# Editing a nanobody against a DUF4288 protein

How does a binder grip a surface where greasy rings sit among charged side chains? Rings reward close packing, but covering a charge is costly unless it finds a polar partner. That is the problem posed by this site on a DUF4288 domain-containing protein from Pseudomonadota.

Target: MALVYVTDIEYQADIKVFAVNERYQADLCFFEVDRDYKANTEAKWFFEDKDYKATVKIYWVEHEYQADLKVFRVTQEHLAGWQKSHRLITRLGKYTY

Starting nanobody: QVQLVESGGGLVQAGGTLKLSCAASGSIDFVIRRAWYRQAPGKQRELVASIIIRDGINYADSVKGRFTISKDNAENTLYLRMNSLKPEDTAVYYCKALLLEGNRLETYWGQGTQVTVSS

Structure prediction before any mutation:
């Protein structure tokens, strides 16, 4: 489950993310969902309004070299998913099983 | 491309009220964060208030209870209502948008609007 809180403060983030321009460059393709119960995989992101509700806090970085994770937003749910093996698999959803 | 245009600044006496607007032109498909910053002469630009996606709101401690950030998605406009203004609120106020255009992270700033609070 990926309940994502976006922080303005880099050191408060669990994961620094960078948005890539092309899908093949991404570690993870994410699909935004409009309800928390729909965020039932790490690739389906519900953006939380409070940090205490979130499973992960992220900070958006401007450069690829600053990032822990490269992401690509998809607009179709079936396109969401991990694109490659990554050290952060299972880290976006604390209770994802 | 997105352009941000602030308005609503001006001169006001202490205790007064102003409402700032930041109109966005262009496509704002996926907005991560919208914010007001301010910069007083000789000081660093500082965050005043922000709205993140899903309407999470944050305020600087110095403005809590006096300022209210809001948005109108239909008009693509961000607002800052400033009540109980103090001379230390004097600054140029800037709006900022952090968004994805397609899949490119973009940061946009407005040109700023002057707020002057006289004692």
């Amino acid at each position: 489950m990926a309940l994502v809180y976006v922080t303005d403060i880099e050191y408060q983030a669990d994961i620094k993310v960078f948005a890539v321009n092309e899908r093949y460059q991404a570690d993870l393709c994410f699909f935004e969902v409009d309800r928390d119960y729909k965020a039932n995989t790490e690739a389906k992101w519900f953006f939380e309004d409070k940090d205490y509700k979130a499973t992960v806090k992220i900070y958006w970085v401007e450069h690829e070299y600053q990032a822990d994770l490269k992401v690509f937003r998809v607009t179709q749910e079936h396109l969401a998913g991990w694109q490659k093996s990554h050290r952060l698999i299972t880290r976006l959803g604390k209770y994802t099983y | 491309q997105v352009q941000l245009v602030e308005s609503g600044g001006g001169l006001v006496q202490a205790g007064g009220t102003l409402k700032l607007s930041c109109a966005a032109s262009g496509s704002i498909d996926f907005v991560i964060r919208r914010a007001w910053y301010r910069q007083a002469p000789g000081k660093q630009r500082e965050l005043v208030a922000s709205i993140i996606i899903r309407d999470g709101i944050n305020y600087a401690d110095s403005v809590k209870g006096r300022f209210t950030i809001s948005k109108d998605n239909a008009e693509n406009t961000l607002y800052l209502r400033m009540n109980s203004l103090k001379p230390e609120d004097t600054a140029v106020y800037y709006c900022k948008a952090l968004l994805l255009e397609g899949n490119r992270l973009e940061t946009y700033w407005g040109q700023g609007t002057q707020v002057t609070v006289s004692s």

All structures and binding changes here are computed, not measured. Numbering runs sequentially along each chain, and residues belong to the binder unless marked as the target's. Each mutant is compared with the parent, the best design so far. The starting design has no reliable pose.

## S50→G and L98→I

Q: These edits fall in CDR2 and CDR3, where no contacts can yet be assigned. What is the verdict?

A: Detrimental, by prediction. The mutant also lacks a reliable pose, so there is no structural explanation. The parent stays.

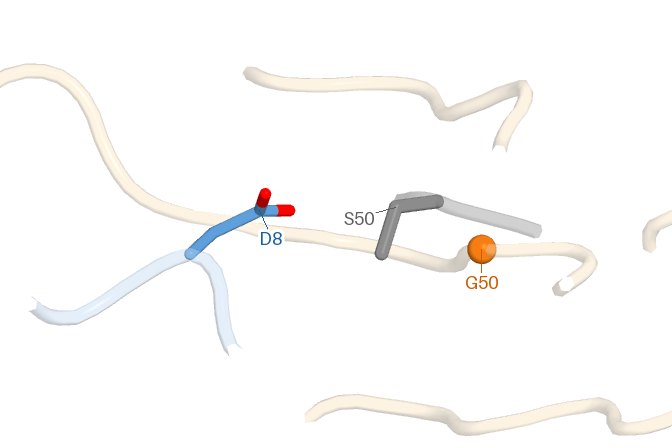
S50→G near target D8, with the old side chain gray, the new one orange and target residues blue. Here and below, any dashes link polar atoms that lie close in one sampled model; a bond that most other predictions lack is treated as absent in the text.

## I32→Y and R54→N

Q: I32 in CDR1 and R54 in CDR2 have no assignable partners either. What does replacing them do?

A: It impairs predicted binding. The pose remains uncertain and neither edit can be singled out. Both are dropped.

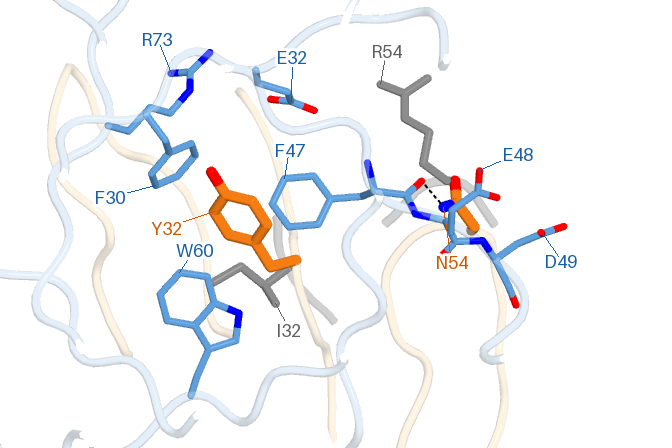
I32→Y and R54→N, with target F30, F47 and W60.

## R33→Q and E101→D

Q: Up, down or flat after editing R33 in CDR1 and E101 in CDR3, whose contacts are unknown?

A: Up, in the model, and a pose emerges. Q33 grazes target D8, while D101 makes no lasting contact. Glutamine may fit better than the longer arginine, but the credit cannot be divided. This becomes the parent.

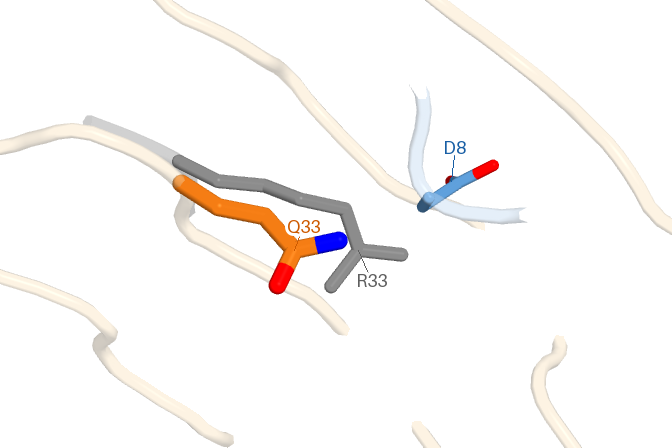
R33→Q beside target D8.

## R54→G

Q: R54 forms a salt bridge with target E32, hydrogen-bonds to the target's V33 backbone and packs against its F47. Should I expect glycine to change binding?

A: Yes, greatly for the better, by prediction. G54 only brushes target F47, E48 and D49, but binder F30 gains packing on target F30 and W60, and N58 hydrogen-bonds to target D8. Removing the side chain probably lets the binder settle in, outweighing the lost salt bridge. The edit is kept.

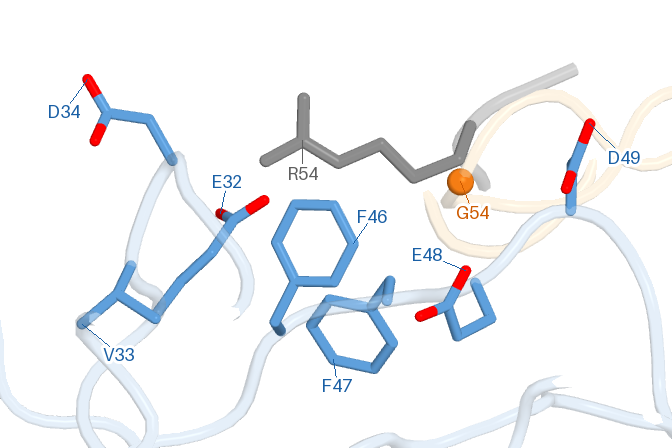
R54→G, with target E32, V33 and F47.

## G54→S

Q: G54 has only that glancing contact with target F47, E48 and D49. Verdict on serine?

A: Strongly detrimental in the model. S54 packs on those residues and bonds to the backbone of target E48 and D49, and L100 reaches target W60. But F30 loses target W60, I53 loses target V6, and N58 loses target D8. Even a small side chain seems to shift the binder's seating. Glycine stays.

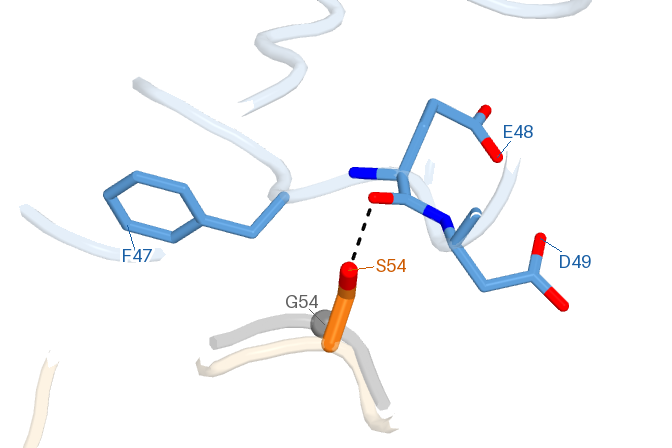
G54→S beside target F47, E48 and D49.

## F30→W and I32→F

Q: In CDR1, F30 nestles among target F30, E32, F47, W60 and R73, while I32 touches target W60. What do bulkier residues do?

A: They severely impair predicted binding, and no reliable pose remains. Crowding is plausible, though either edit could be responsible. Neither is kept.

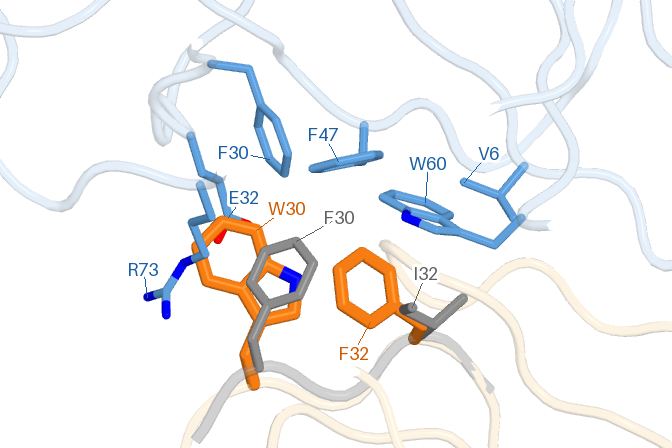
F30→W and I32→F overlaid on the parent's pose, with target F30, F47 and W60.

## I32→M and S50→Y

Q: I32 rests on target W60, and S50 hydrogen-bonds to target D8. Is binding up, down or flat with these replacements?

A: Far down, by prediction. M32 reaches target F47 as well as W60, and Y50 packs on target D8 without the hydrogen bond. F30 loses target W60, I53 loses target V6, and N58 loses target D8. Covering an aspartate with a ring may be costly, but methionine could contribute too. The parent stays.

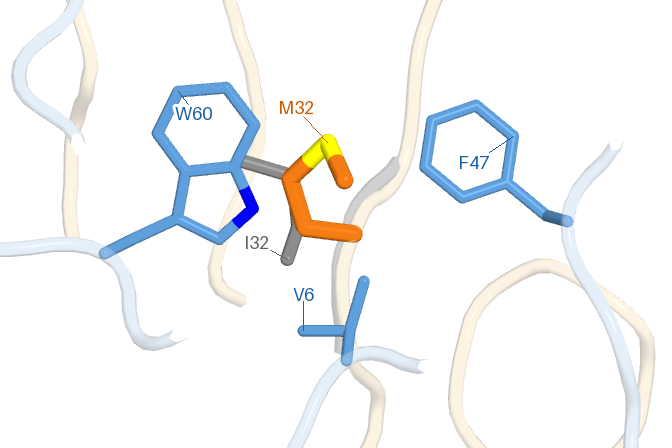
I32→M, with target V6, F47 and W60.

## I52→V and I53→E

Q: In CDR2, I52 packs on target V6 and D8, and I53 on target V6 and F47. Should I expect these edits to leave binding intact?

A: No, the model has it much worse. V52 keeps only target V6. E53 still touches target F47 but brings a negative charge near target E32, while F30 and L105 lose target W60. Repulsion and reduced packing are both plausible causes. The pair is dropped.

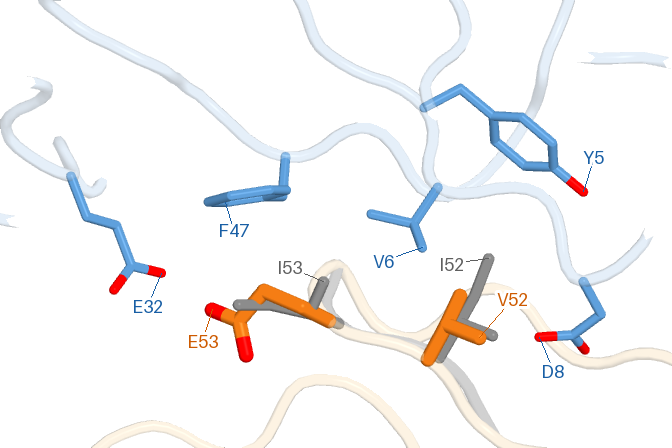
I52→V and I53→E, with target V6, D8, E32 and F47.

## F30→L

Q: Binder F30 touches the target's aromatic cluster along with its E32 and R73. Verdict on leucine?

A: Detrimental, as computed. L30 packs only on target R73. Leucine is hydrophobic, but apparently lacks the reach and flat face to engage the rings. Phenylalanine stays.

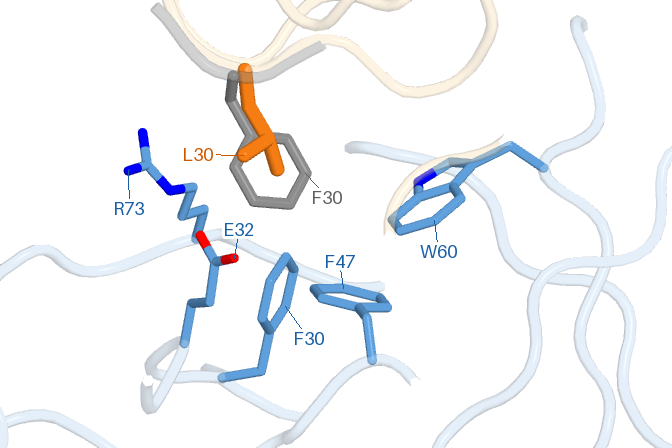
F30→L amid target F30, F47, W60 and R73.

## G54→A and L100→I

Q: G54 skims target F47, E48 and D49, and L100 in CDR3 packs on target R73. What do these edits do?

A: They greatly impair predicted binding. A54 presses on those same neighbors and I100 retains target R73. However, F30 loses target W60, and hydrogen bonds vanish from Q33 to target D8 and from N103 to the target's R73 backbone. This echoes serine at 54, though I100 may share the blame. Neither is kept.

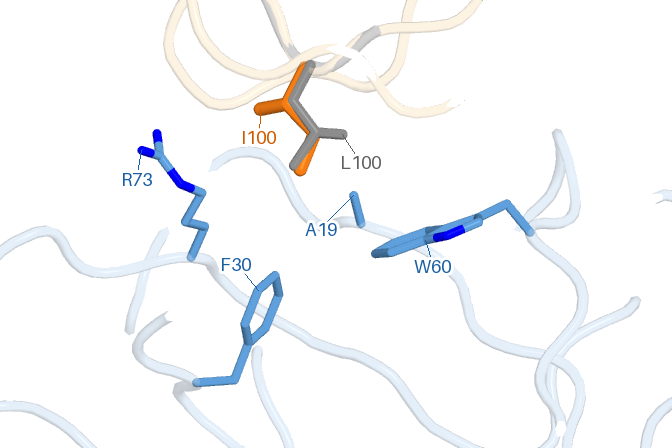
L100→I, with target A19, F30, W60 and R73.

## I53→T

Q: I53 spans target V6 and F47. Up, down or flat with threonine?

A: Down, in the model. T53 keeps target F47 but not V6. Although L100 gains target W60, F30 loses it, and N58 loses target D8. Threonine is probably too small and polar for this patch, so isoleucine stays.

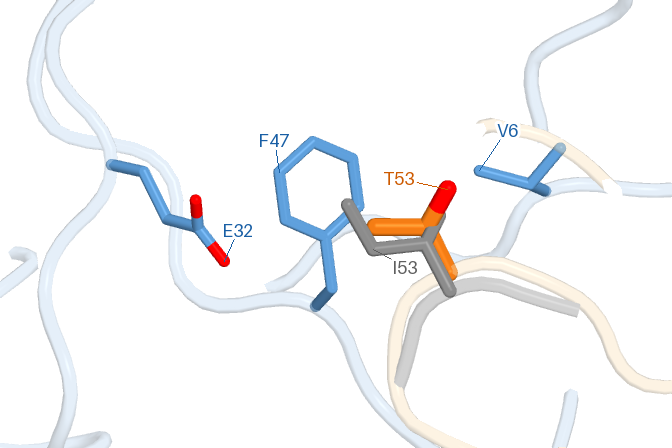
I53→T, with target V6, E32 and F47.

## I32→L

Q: I32 leans on target W60. Should I expect its isomer to change binding?

A: Yes, for the worse, by prediction. L32 still touches target W60, but binder F30 no longer does. Isoleucine's branching may help position the nearby ring. The parent stays.

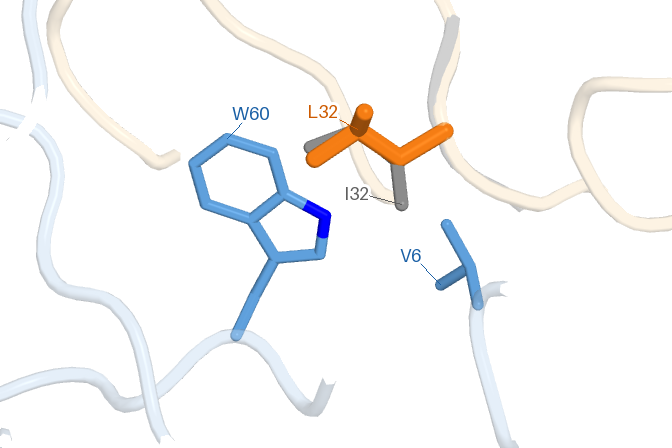
I32→L beside target V6 and W60.

## I28→M and E106→K

Q: Neither I28 in CDR1 nor E106 in CDR3 makes steady contact with the target. Verdict on changing them?

A: Beneficial, as computed. The new residues make no steady contact either, though N58 gains a hydrogen bond to target Y5. Lysine might suit the site's acidic character, but direct contacts do not explain the gain. Both edits carry forward.

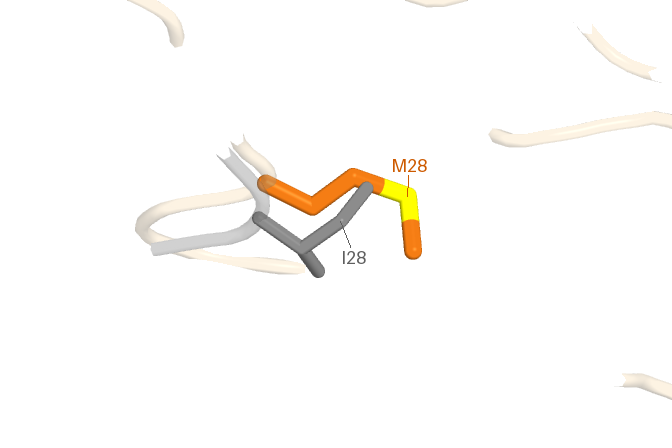
I28→M, with no target residue close enough to draw.

## R104→I

Q: R104 in CDR3 hydrogen-bonds to target N21. What does isoleucine do?

A: It leaves predicted binding about unchanged. I104 packs on target N21, and L105 loses target E62. Packing may roughly substitute for the hydrogen bond. The parent keeps arginine.

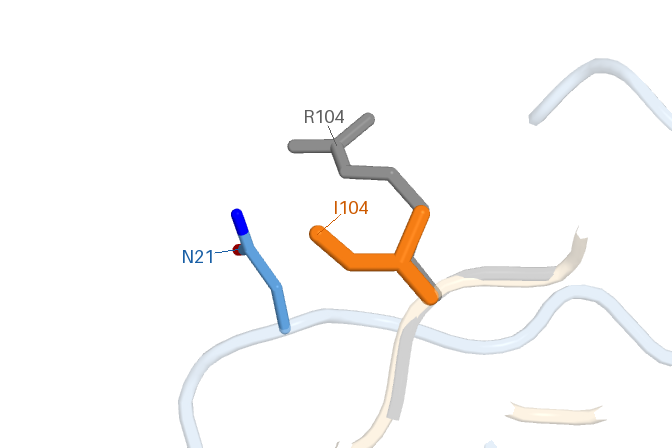
R104→I beside target N21.

## F30→D and L105→V

Q: Binder F30 sits in the aromatic cluster, and L105 in CDR3 packs on target W60 and E62. Up, down or flat after these edits?

A: Far down, by prediction, with no reliable pose. Aspartate would put a charge among rings and near target E32, while valine shortens the reach toward target W60. Their effects cannot be separated, and both are dropped.

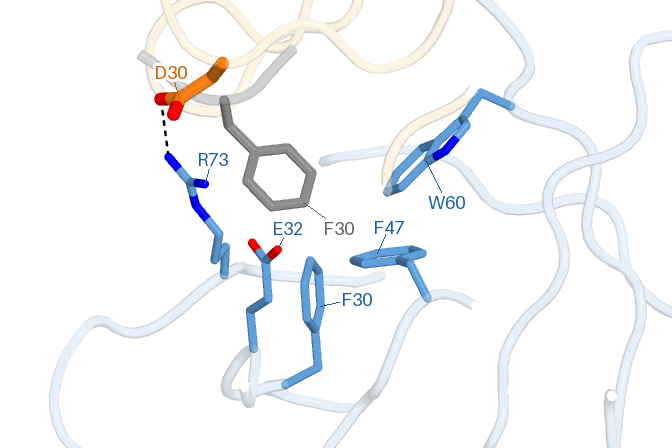
F30→D, with target F30, E32, F47, W60 and R73.

## Q33→R and G54→R

Q: Q33 hydrogen-bonds to target D8, and G54 lightly touches target F47, E48 and D49. Should I expect restoring the original arginines to change binding?

A: Yes, the model has it much worse. R33 forms a salt bridge with target D8, and R54 packs on target D34 and F47. I32 gains target V6 and I52 gains target D49, but binder F30 loses target F30 and W60, and I53 loses target V6. Bulk at 54 again seems to disturb the packing, although R33 may contribute. The parent stays.

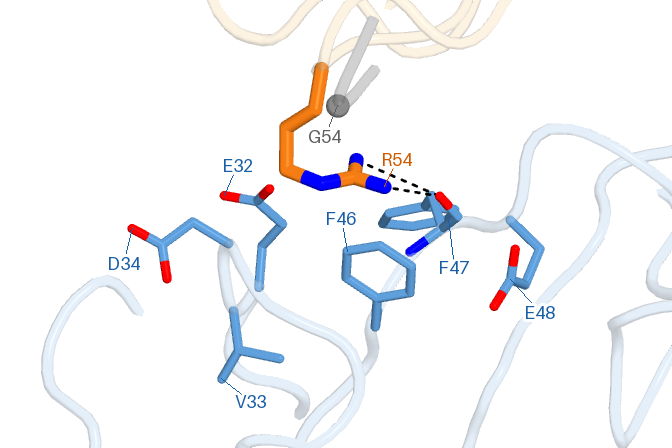
G54→R with the old binder overlaid on the new pose, beside target E32, D34 and F47.

## What this target wants

The best design carries I28→M, R33→Q, R54→G, E101→D and E106→K. It has a confidently modelled interface and is predicted to bind far better than the start.

Best design: QVQLVESGGGLVQAGGTLKLSCAASGSMDFVIQRAWYRQAPGKQRELVASIIIGDGINYADSVKGRFTISKDNAENTLYLRMNSLKPEDTAVYYCKALLLDGNRLKTYWGQGTQVTVSS

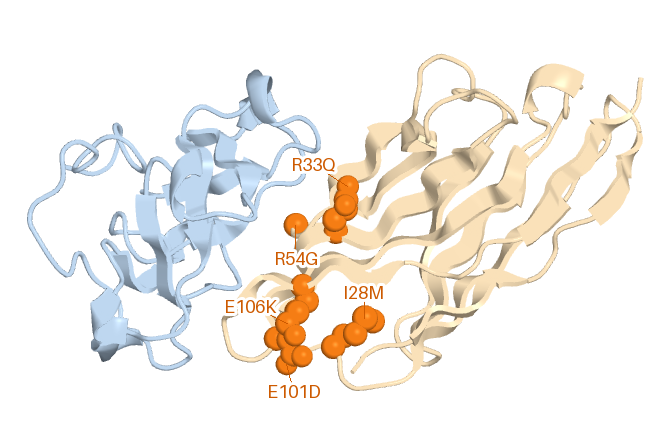
The final complex, with the target pale blue, the binder pale orange and the changed side chains as orange spheres.

The predictions favor a closely fitted hydrophobic core: phenylalanine at binder position 30 against target F30, F47 and W60, isoleucine at 32 against target W60, and isoleucine at 53 against target V6 and F47. They favor glycine at 54, apparently so that this core can seat.

Around the core, the model places neutral polar Q33, S50 and N58 in hydrogen bonds with target D8. D29, L100 and N103 engage target R73, and L105 packs on target W60 and E62. These roles were not tested individually. Position 104 tolerates arginine or isoleucine.

The predictions argue against a side chain at 54, reshaping 30 or 32, and polar or acidic residues at 53. Above all, they discourage gaining a local contact at the expense of binder F30's packing on target W60.